Mutating a nanobody against an AsnC/Lrp ligand binding domain

The target is a bacterial transcription regulator AsnC/Lrp ligand binding domain-containing protein.

Target sequence: MSKEVSFSAELLCLLEENPLRSSETLAKLLGREAAEVEQEIARLEKEKVILAYKAIVDDEKAQRRTVKAVIEVKLVPERGGGFDRLAQRIARYSEVTSCFLMSGGYDLLVFLEGSTLQEVARFVSEKLATLHGVTSTATHFMLRTYKEQGILVGEAVDTSRLSISP

Starting nanobody, numbered sequentially along the chain: QWQLVESGGGLVQAGGSLRLSCTASGFIFSLSNMGWYRQTAGNEREWVALIASSGSTKYADSVKGRFTISRDNAKNTVYLQMNSLKPEDTAVYYCTAGVFLDANRFRKYWGQGTPVTVSS

Structure prediction before any mutation:
């Protein structure tokens, strides 16, 4: 394997761990020059290896009123078809936060968000159930999030650690 | 115990017209999304048209401008008016009903089909 493949792989891991690390910090960790790190990050972004940087937010602590749902979707196979075209159409709706092709008893697992239960229900009835390739859906509302993308959610701030010790 | 019963199929010359009907029972028809599919021997089913509970309609490109879907909620019936028929429209036509079983579950039901033959 070339050094660039190994370098890129390690850089990606460090960015996934903490994307706010400076180029200088990353360079020290990787045994490289800061300019090399900056160039490689730019290349990875240009080539869409790195898709985005996002904060993971506790919606309740941020005082957001969001309703999240997970939808099991069964599809009918179409001539020439497969599920890919329909999955891509579904994934393009802005309400959809994730869309996965699944093995097992349903074909797609679709995650979506709205401001209200009615907004989520309306998405299903107006946009999803009216797609000709959809044969069934089952909607499950997410009642509580404990972990999101590897990050624990909803932990109380531990005030005992904030107290001043004599 | 839901039921979908298609009628109106038959033999027609190219350029002619047919009107298919599908009468439904066993679910709240006015809240359903009704539609039509068709299937030729040895092929997978092909979508034709949809009419949502709202009355909004959609059509496959192959039938746009020639076919019209409509519904009569008082009679629990969906119709497919097929004009300017072509031999490639020859198929078994299936009525479908997209039904919400409750707020969380949607199902599509299928009729037994009605054959349509368009002679050249």
């Amino acid at each position: 394997m070339s050094k660039e493949v190994s370098f890129s792989a390690e850089l990606l891991c460090l960015l996934e761990e903490n994307p706010l690390r400076s180029s200088e910090t990353l360079a020290k960790l990787l045994g490289r020059e800061a300019a090399e790190v900056e160039q490689e990050i730019a290349r990875l972004e240009k080539e869409k290896v790195i898709l985005a940087y996002k904060a993971i937010v506790d919606d309740e602590k941020a005082q957001r009123r969001t309703v999240k749902a997970v939808i099991e979707v069964k599809l009918v196979p179409e001539r020439g078809g497969g599920f890919d075209r329909l999955a891509q159409r579904i994934a393009r709706y802005s309400e959809v936060t994730s869309c996965f092709l699944m093995s097992g008893g349903y074909d797609l697992l679709v995650f979506l968000e709205g401001s209200t239960l009615q907004e989520v229900a309306r998405f299903v009835s107006e946009k999803l159930a009216t797609l000709h390739g959809v044969t069934s859906t089952a909607t499950h509302f997410m009642l509580r999030t404990y972990k999101e993308q590897g990050i624990l959610v909803g932990e109380a701030v531990d005030t005992s650690r904030l107290s001043i010790s004599p | 115990q839901w039921q979908l019963v298609e009628s109106g199929g038959g033999l027609v010359q190219a350029g002619g017209s047919l009107r298919l009907s599908c009468t439904a029972s066993g679910f709240i028809f006015s809240l359903s999304n009704m539609g039509w599919y068709r299937q030729t021997a040895g092929n997978e089913r092909e979508w034709v048209a949809l009419i949502a509970s709202s009355g909004s309609t959609k059509y496959a490109d192959s039938v746009k401008g020639r076919f019209t879907i409509s519904r009569d909620n008082a009679k629990n019936t969906v119709y497919l008016q097929m004009n300017s028929l072509k031999p490639e429209d020859t198929a078994v036509y299936y009525c479908t009903a997209g039904v919400f079983l409750d707020a969380n579950r949607f199902r599509k039901y299928w009729g037994q089909g009605t054959p349509v033959t368009v002679s050249s």

All structures and binding outcomes described here are computed predictions, not measurements.

Trial 1. What does F100A + N104F do in the nanobody's CDR3 loop?

Result: Predicted binding is much weaker, and the starting design remains the parent. There, F100 rests against target V124, S125 and A129, where a helix meets a loop, while N104 forms a backbone hydrogen bond with target T139. The variant cannot be placed reliably. Losing the ring at 100 may remove useful packing, but the two mutations are not separated.

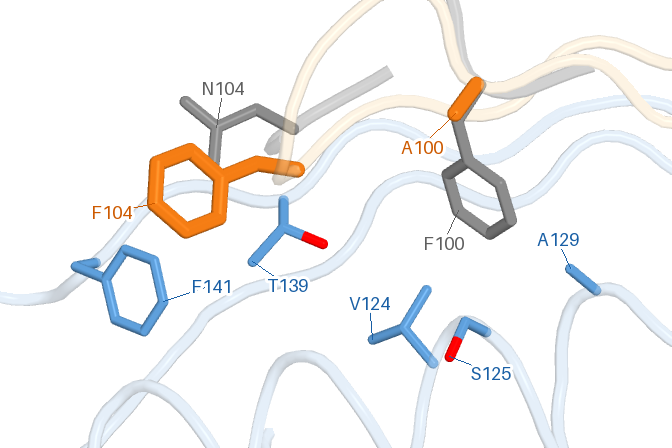
F100A + N104F near target V124, S125, A129 and T139, with old side chains gray, new ones orange and target residues blue. The close-ups each come from a single predicted structure, whose polar contacts are dashed; only those that persist from model to model count as bonds in the text.

Trial 2. How does L50D + R105Q + F106Q + K108R fare across CDR2 and CDR3?

Result: The set is computed to be very unfavorable and is dropped. In the parent, L50 touches target T130, F106 lies against target A129 and the T135 to T137 strand, and K108 hydrogen bonds to the backbone of target H132 and V134. No dependable complex emerges, perhaps because polar groups replace hydrophobic contacts.

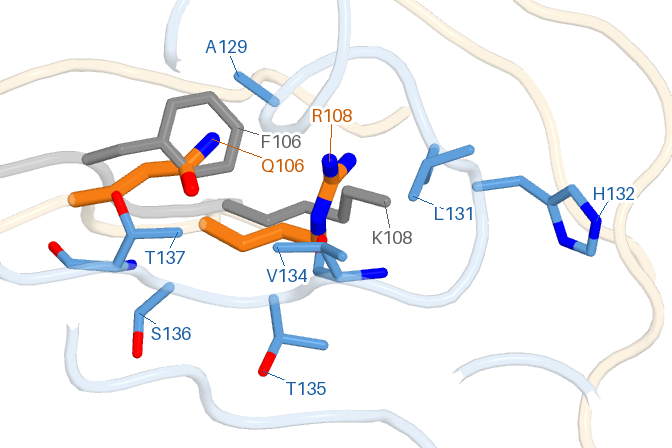
F106Q + K108R, overlaid on the parent's pose, near target A129, H132 and V134 to T137.

Trial 3. What follows from N104L + F106Y + R107E + K108Y in CDR3?

Result: Predicted binding is stronger, and this becomes the parent. Binder positions 104, 106 and 108 keep their backbone hydrogen bonds to target T139, T137 and T135, pairing like neighboring strands in a sheet. L104 adds a hydrophobic contact with target F141, Y106 hydrogen bonds to the backbone of target A129, and E107 bonds to target S136. Y108 gives up lysine's bonds to the target loop. Elsewhere, framework Y37 shifts its bond from target H132 to G133, and K58 gains one to target T130. No single mutation can take the credit.

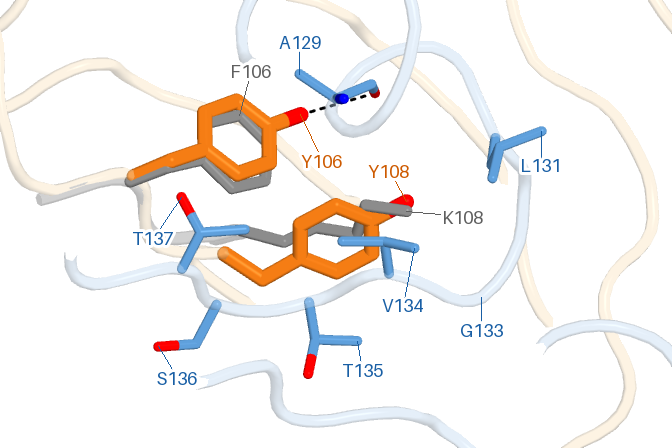
F106Y + K108Y beside target A129 and G133 to T137.

Trial 4. What happens with L104K + Y106W?

Result: The parent stays, as predicted binding is much weaker and the variant's placement is uncertain. Lysine would bring a charge to where leucine meets target F141. Tryptophan is bulkier than tyrosine and lacks its hydroxyl, so it may fit poorly beside target A129.

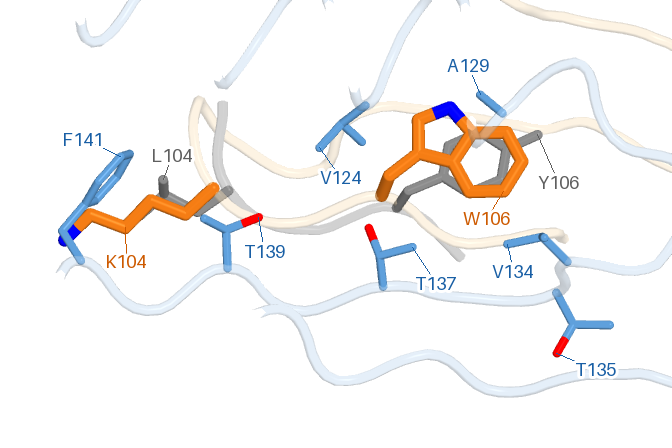
L104K + Y106W near target A129, T137, T139 and F141.

Trial 5. How does L50F + Y106F compare?

Result: This pair is computed to be unfavorable and is set aside, with no reliable binding geometry. Y106F removes the hydroxyl that probably bonds to target A129. However, the starting design has a modelled interface with F106, so crowding by the larger F50 near target T130 may also matter.

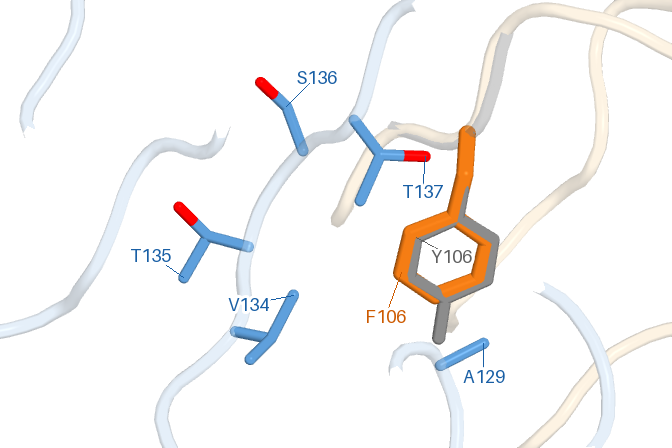
Y106F beside target A129 and V134 to T137.

Trial 6. What is the effect of L50T + K58N + Y106L + Y108K?

Result: Predicted binding is much weaker, so none is kept. The set shrinks the side chain touching target T130, replaces the lysine bonded to that residue's backbone, and removes the rings against target A129 and T135. Lost packing is a plausible cause, though there is no trustworthy complex to inspect.

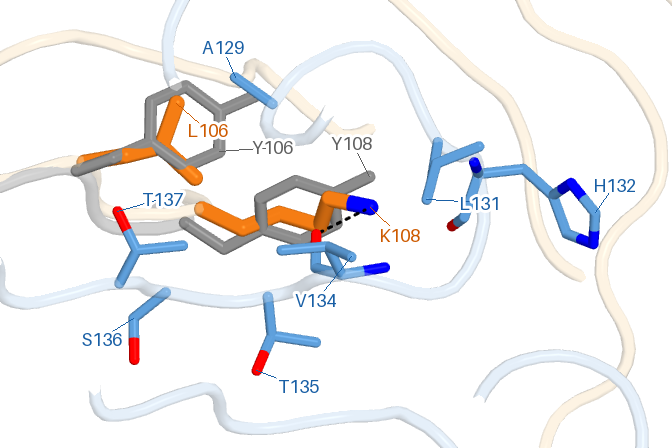
Y106L + Y108K near target A129, H132, T135 and T137.

Trial 7. What does A52L + K58D do in CDR2?

Result: It is computed to be favorable and gives the new parent. A52 only grazes target T130, whereas the longer leucine settles against it, and L50 loses its contact there. D58 makes no persistent contact. It gives up lysine's bond to the backbone of target T130, but also removes a positive charge near target R89. Better packing, less repulsion or both could explain the gain.

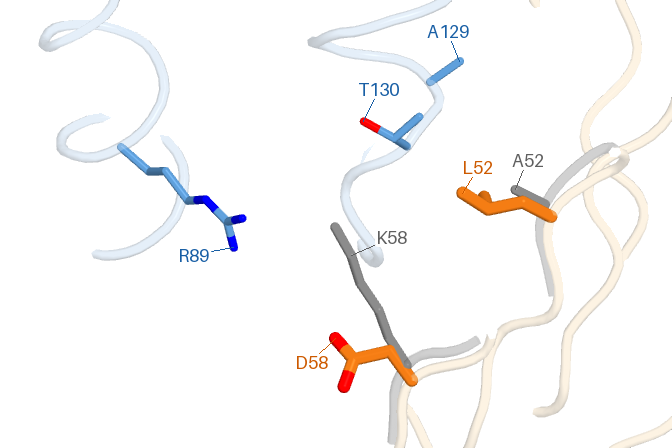
A52L + K58D with target R89, A129 and T130.

Trial 8. How does L52Q + L104N + Y106N fare?

Result: Much weaker binding is predicted, and the parent is retained. Polar amides replace the side chains lying against target T130, F141 and A129, respectively. The variant finds no convincing position, which suggests that these contacts together depend on nonpolar surface.

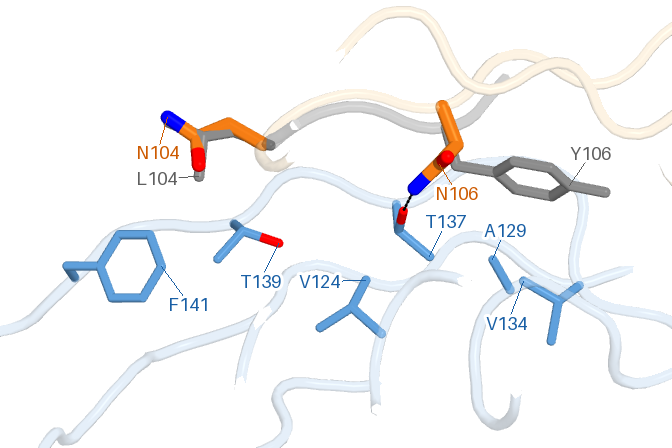
L104N + Y106N near target A129, T137, T139 and F141.

Trial 9. What comes of L104F + Y108Q?

Result: Predicted binding is weaker, and the pair is dropped. F104 still touches target T139 and F141, Q108 still touches target T135, and both keep their backbone bonds. Neighboring E107 loses its hydrogen bond to target S136, but otherwise the contacts do little to explain the decline.

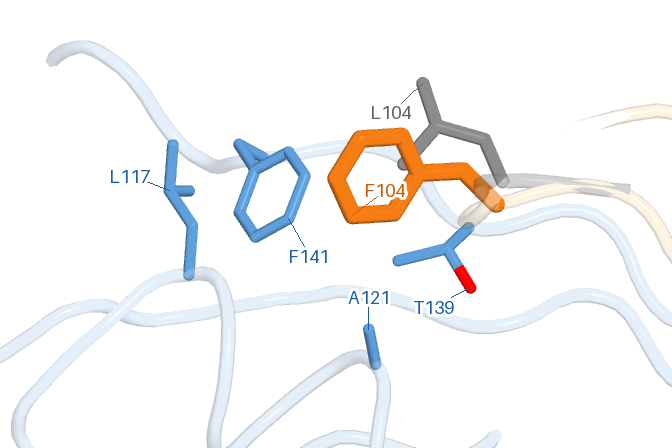
L104F among target L117, A121, T139 and F141.

Trial 10. What happens with L52N + R105H + Y106Q + Y108S?

Result: The combination is computed to be very unfavorable and is not kept. The parent's R105 hardly reaches the target, but L52, Y106 and Y108 sit against target T130, A129 and T135. Trading those three for polar, nonaromatic side chains may be why no credible complex is modelled.

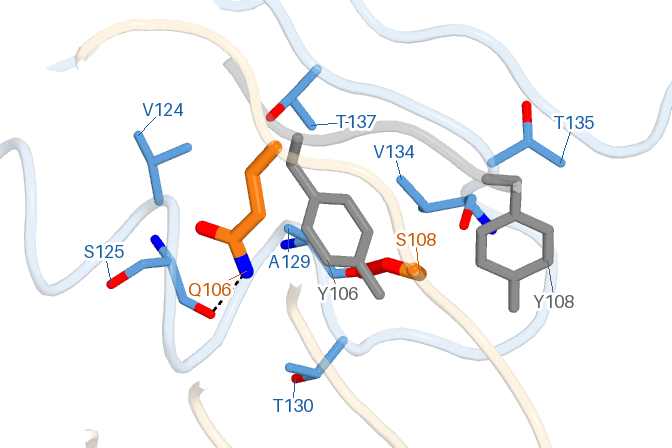
Y106Q + Y108S near target A129, T130, T135 and T137.

Trial 11. What does F100P + Y108Q change?

Result: Predicted binding is much weaker, leaving the parent in place. This variant cannot be positioned reliably, although Q108 is compatible with the interface in trial 9. Suspicion therefore falls on proline, which removes the ring against target S125 and A129 and may distort CDR3. Likewise, the retained interface with F104 in trial 9 points toward F100A as the larger problem in trial 1.

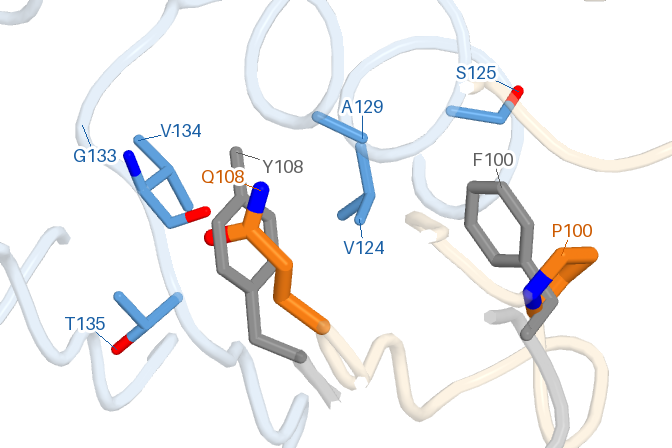
F100P + Y108Q near target V124, S125, A129 and T135.

Trial 12. How does L52V + L104I compare?

Result: The pair is computed to be unfavorable and is discarded. V52 still meets target T130, and R105 gains a contact with target A138. I104 keeps its backbone bond to target T139 but no longer reaches target F141. Both replacements are hydrophobic and branch closer to the backbone than leucine, so shape and reach appear to matter.

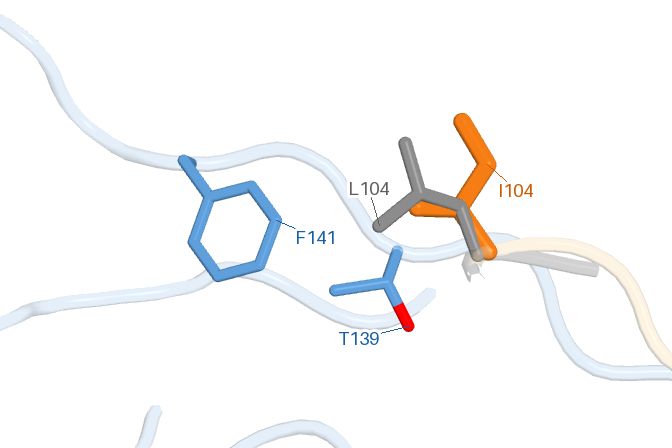
L104I beside target T139 and F141.

Trial 13. What follows from L52A + L104N?

Result: With these starting residues restored, predicted binding is weaker, so both leucines stay. A52 only brushes target T130, and N104 loses target F141 while keeping its backbone bond to target T139. The leucines' packing seems to add to what backbone pairing provides, though their shares are unresolved.

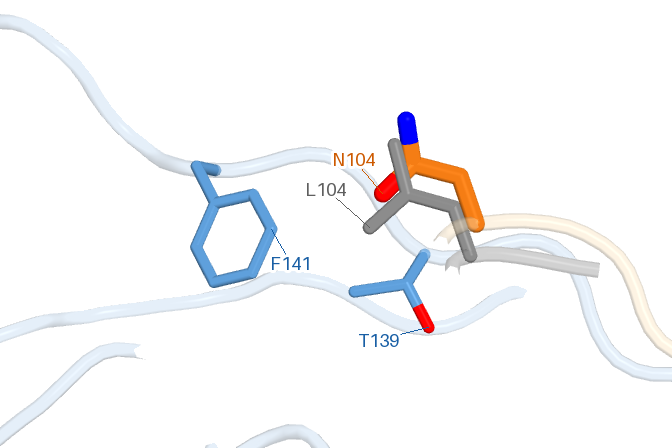
L104N beside target T139 and F141.

Trial 14. What is the effect of I28T + R105Y + E107T?

Result: Predicted binding is stronger, and all three are carried forward. Where R105 only skims target T137, Y105 lies against target A138, a small nonpolar partner for its ring. T107 loses glutamate's hydrogen bond to target S136 and makes only light contact. Position 28, in CDR1, has no lasting contact before or after. The new packing may outweigh the lost bond, but no variant isolates it.

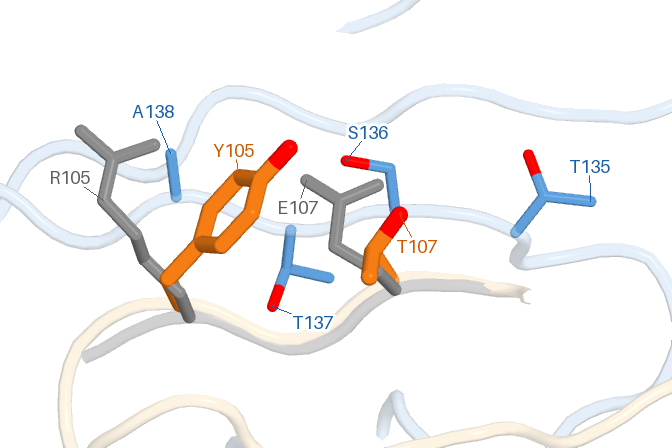
R105Y + E107T along target T135 to A138.

Trial 15. How does N33I + Y105V + T107Q + Y108H fare?

Result: This set is computed to be very unfavorable, and the parent stands. N33, in CDR1, hydrogen bonds to the backbone of target A129, which an isoleucine side chain cannot do. Smaller residues also replace Y105 against target A138 and Y108 against target V134 and T135. Any of these could contribute, and the variant's placement is too uncertain to say more.

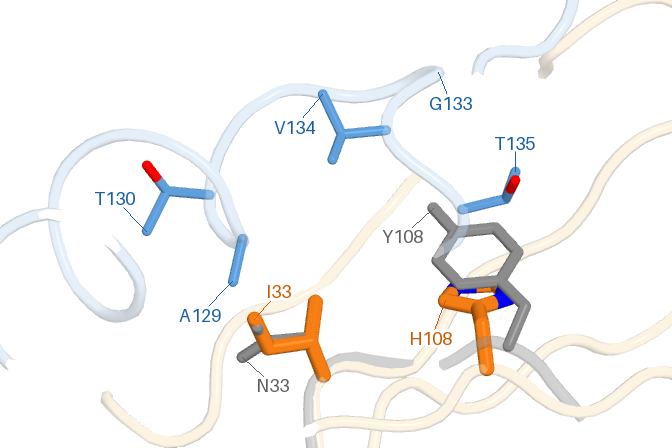
N33I + Y108H, overlaid on the parent's pose, near target A129, T130 and G133 to T135.

The best design comes from trial 14. It carries I28T + A52L + K58D + N104L + R105Y + F106Y + R107T + K108Y relative to the start. Its predicted binding is much stronger than the start's, and its interface is modelled with moderate confidence.

Final sequence: QWQLVESGGGLVQAGGSLRLSCTASGFTFSLSNMGWYRQTAGNEREWVALILSSGSTDYADSVKGRFTISRDNAKNTVYLQMNSLKPEDTAVYYCTAGVFLDALYYTYYWGQGTPVTVSS

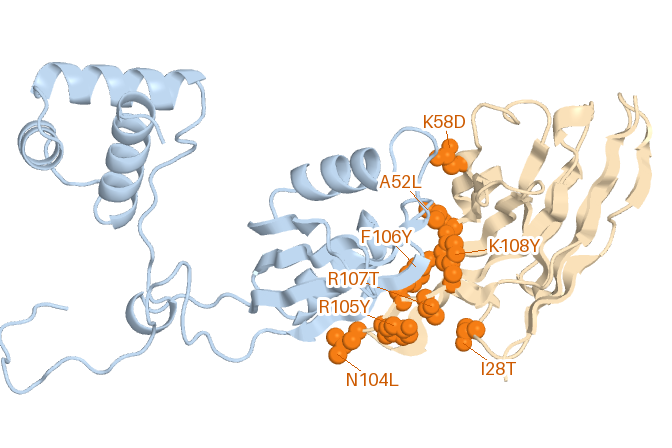
The final complex, with the target pale blue, the binder pale orange and side chains that differ from the start as orange spheres.

What does this target want from a binder? The predictions favor a CDR3 whose backbone at 104, 106 and 108 pairs with target T139, T137 and T135. Along it, they favor leucine at 104 reaching target F141, and tyrosines at 105, 106 and 108 against target A138, A129 and V134 to T135, with Y106 also supplying a hydrogen bond.

Around that strand, the favored design has an aromatic F100 against the target helix, leucine at 52 on target T130, and no positive charge at 58 near target R89. Binder N33 and Y37 hydrogen bond to the target loop's backbone, while W47 and L50 cover target H132, and Y37 and W110 meet target V76.

The predictions disfavor sets that remove the ring at 100 or 106, enlarge 106 to tryptophan, or put short or polar side chains at 52 and 104. Since every trial combines mutations, these preferences for individual positions remain inferences.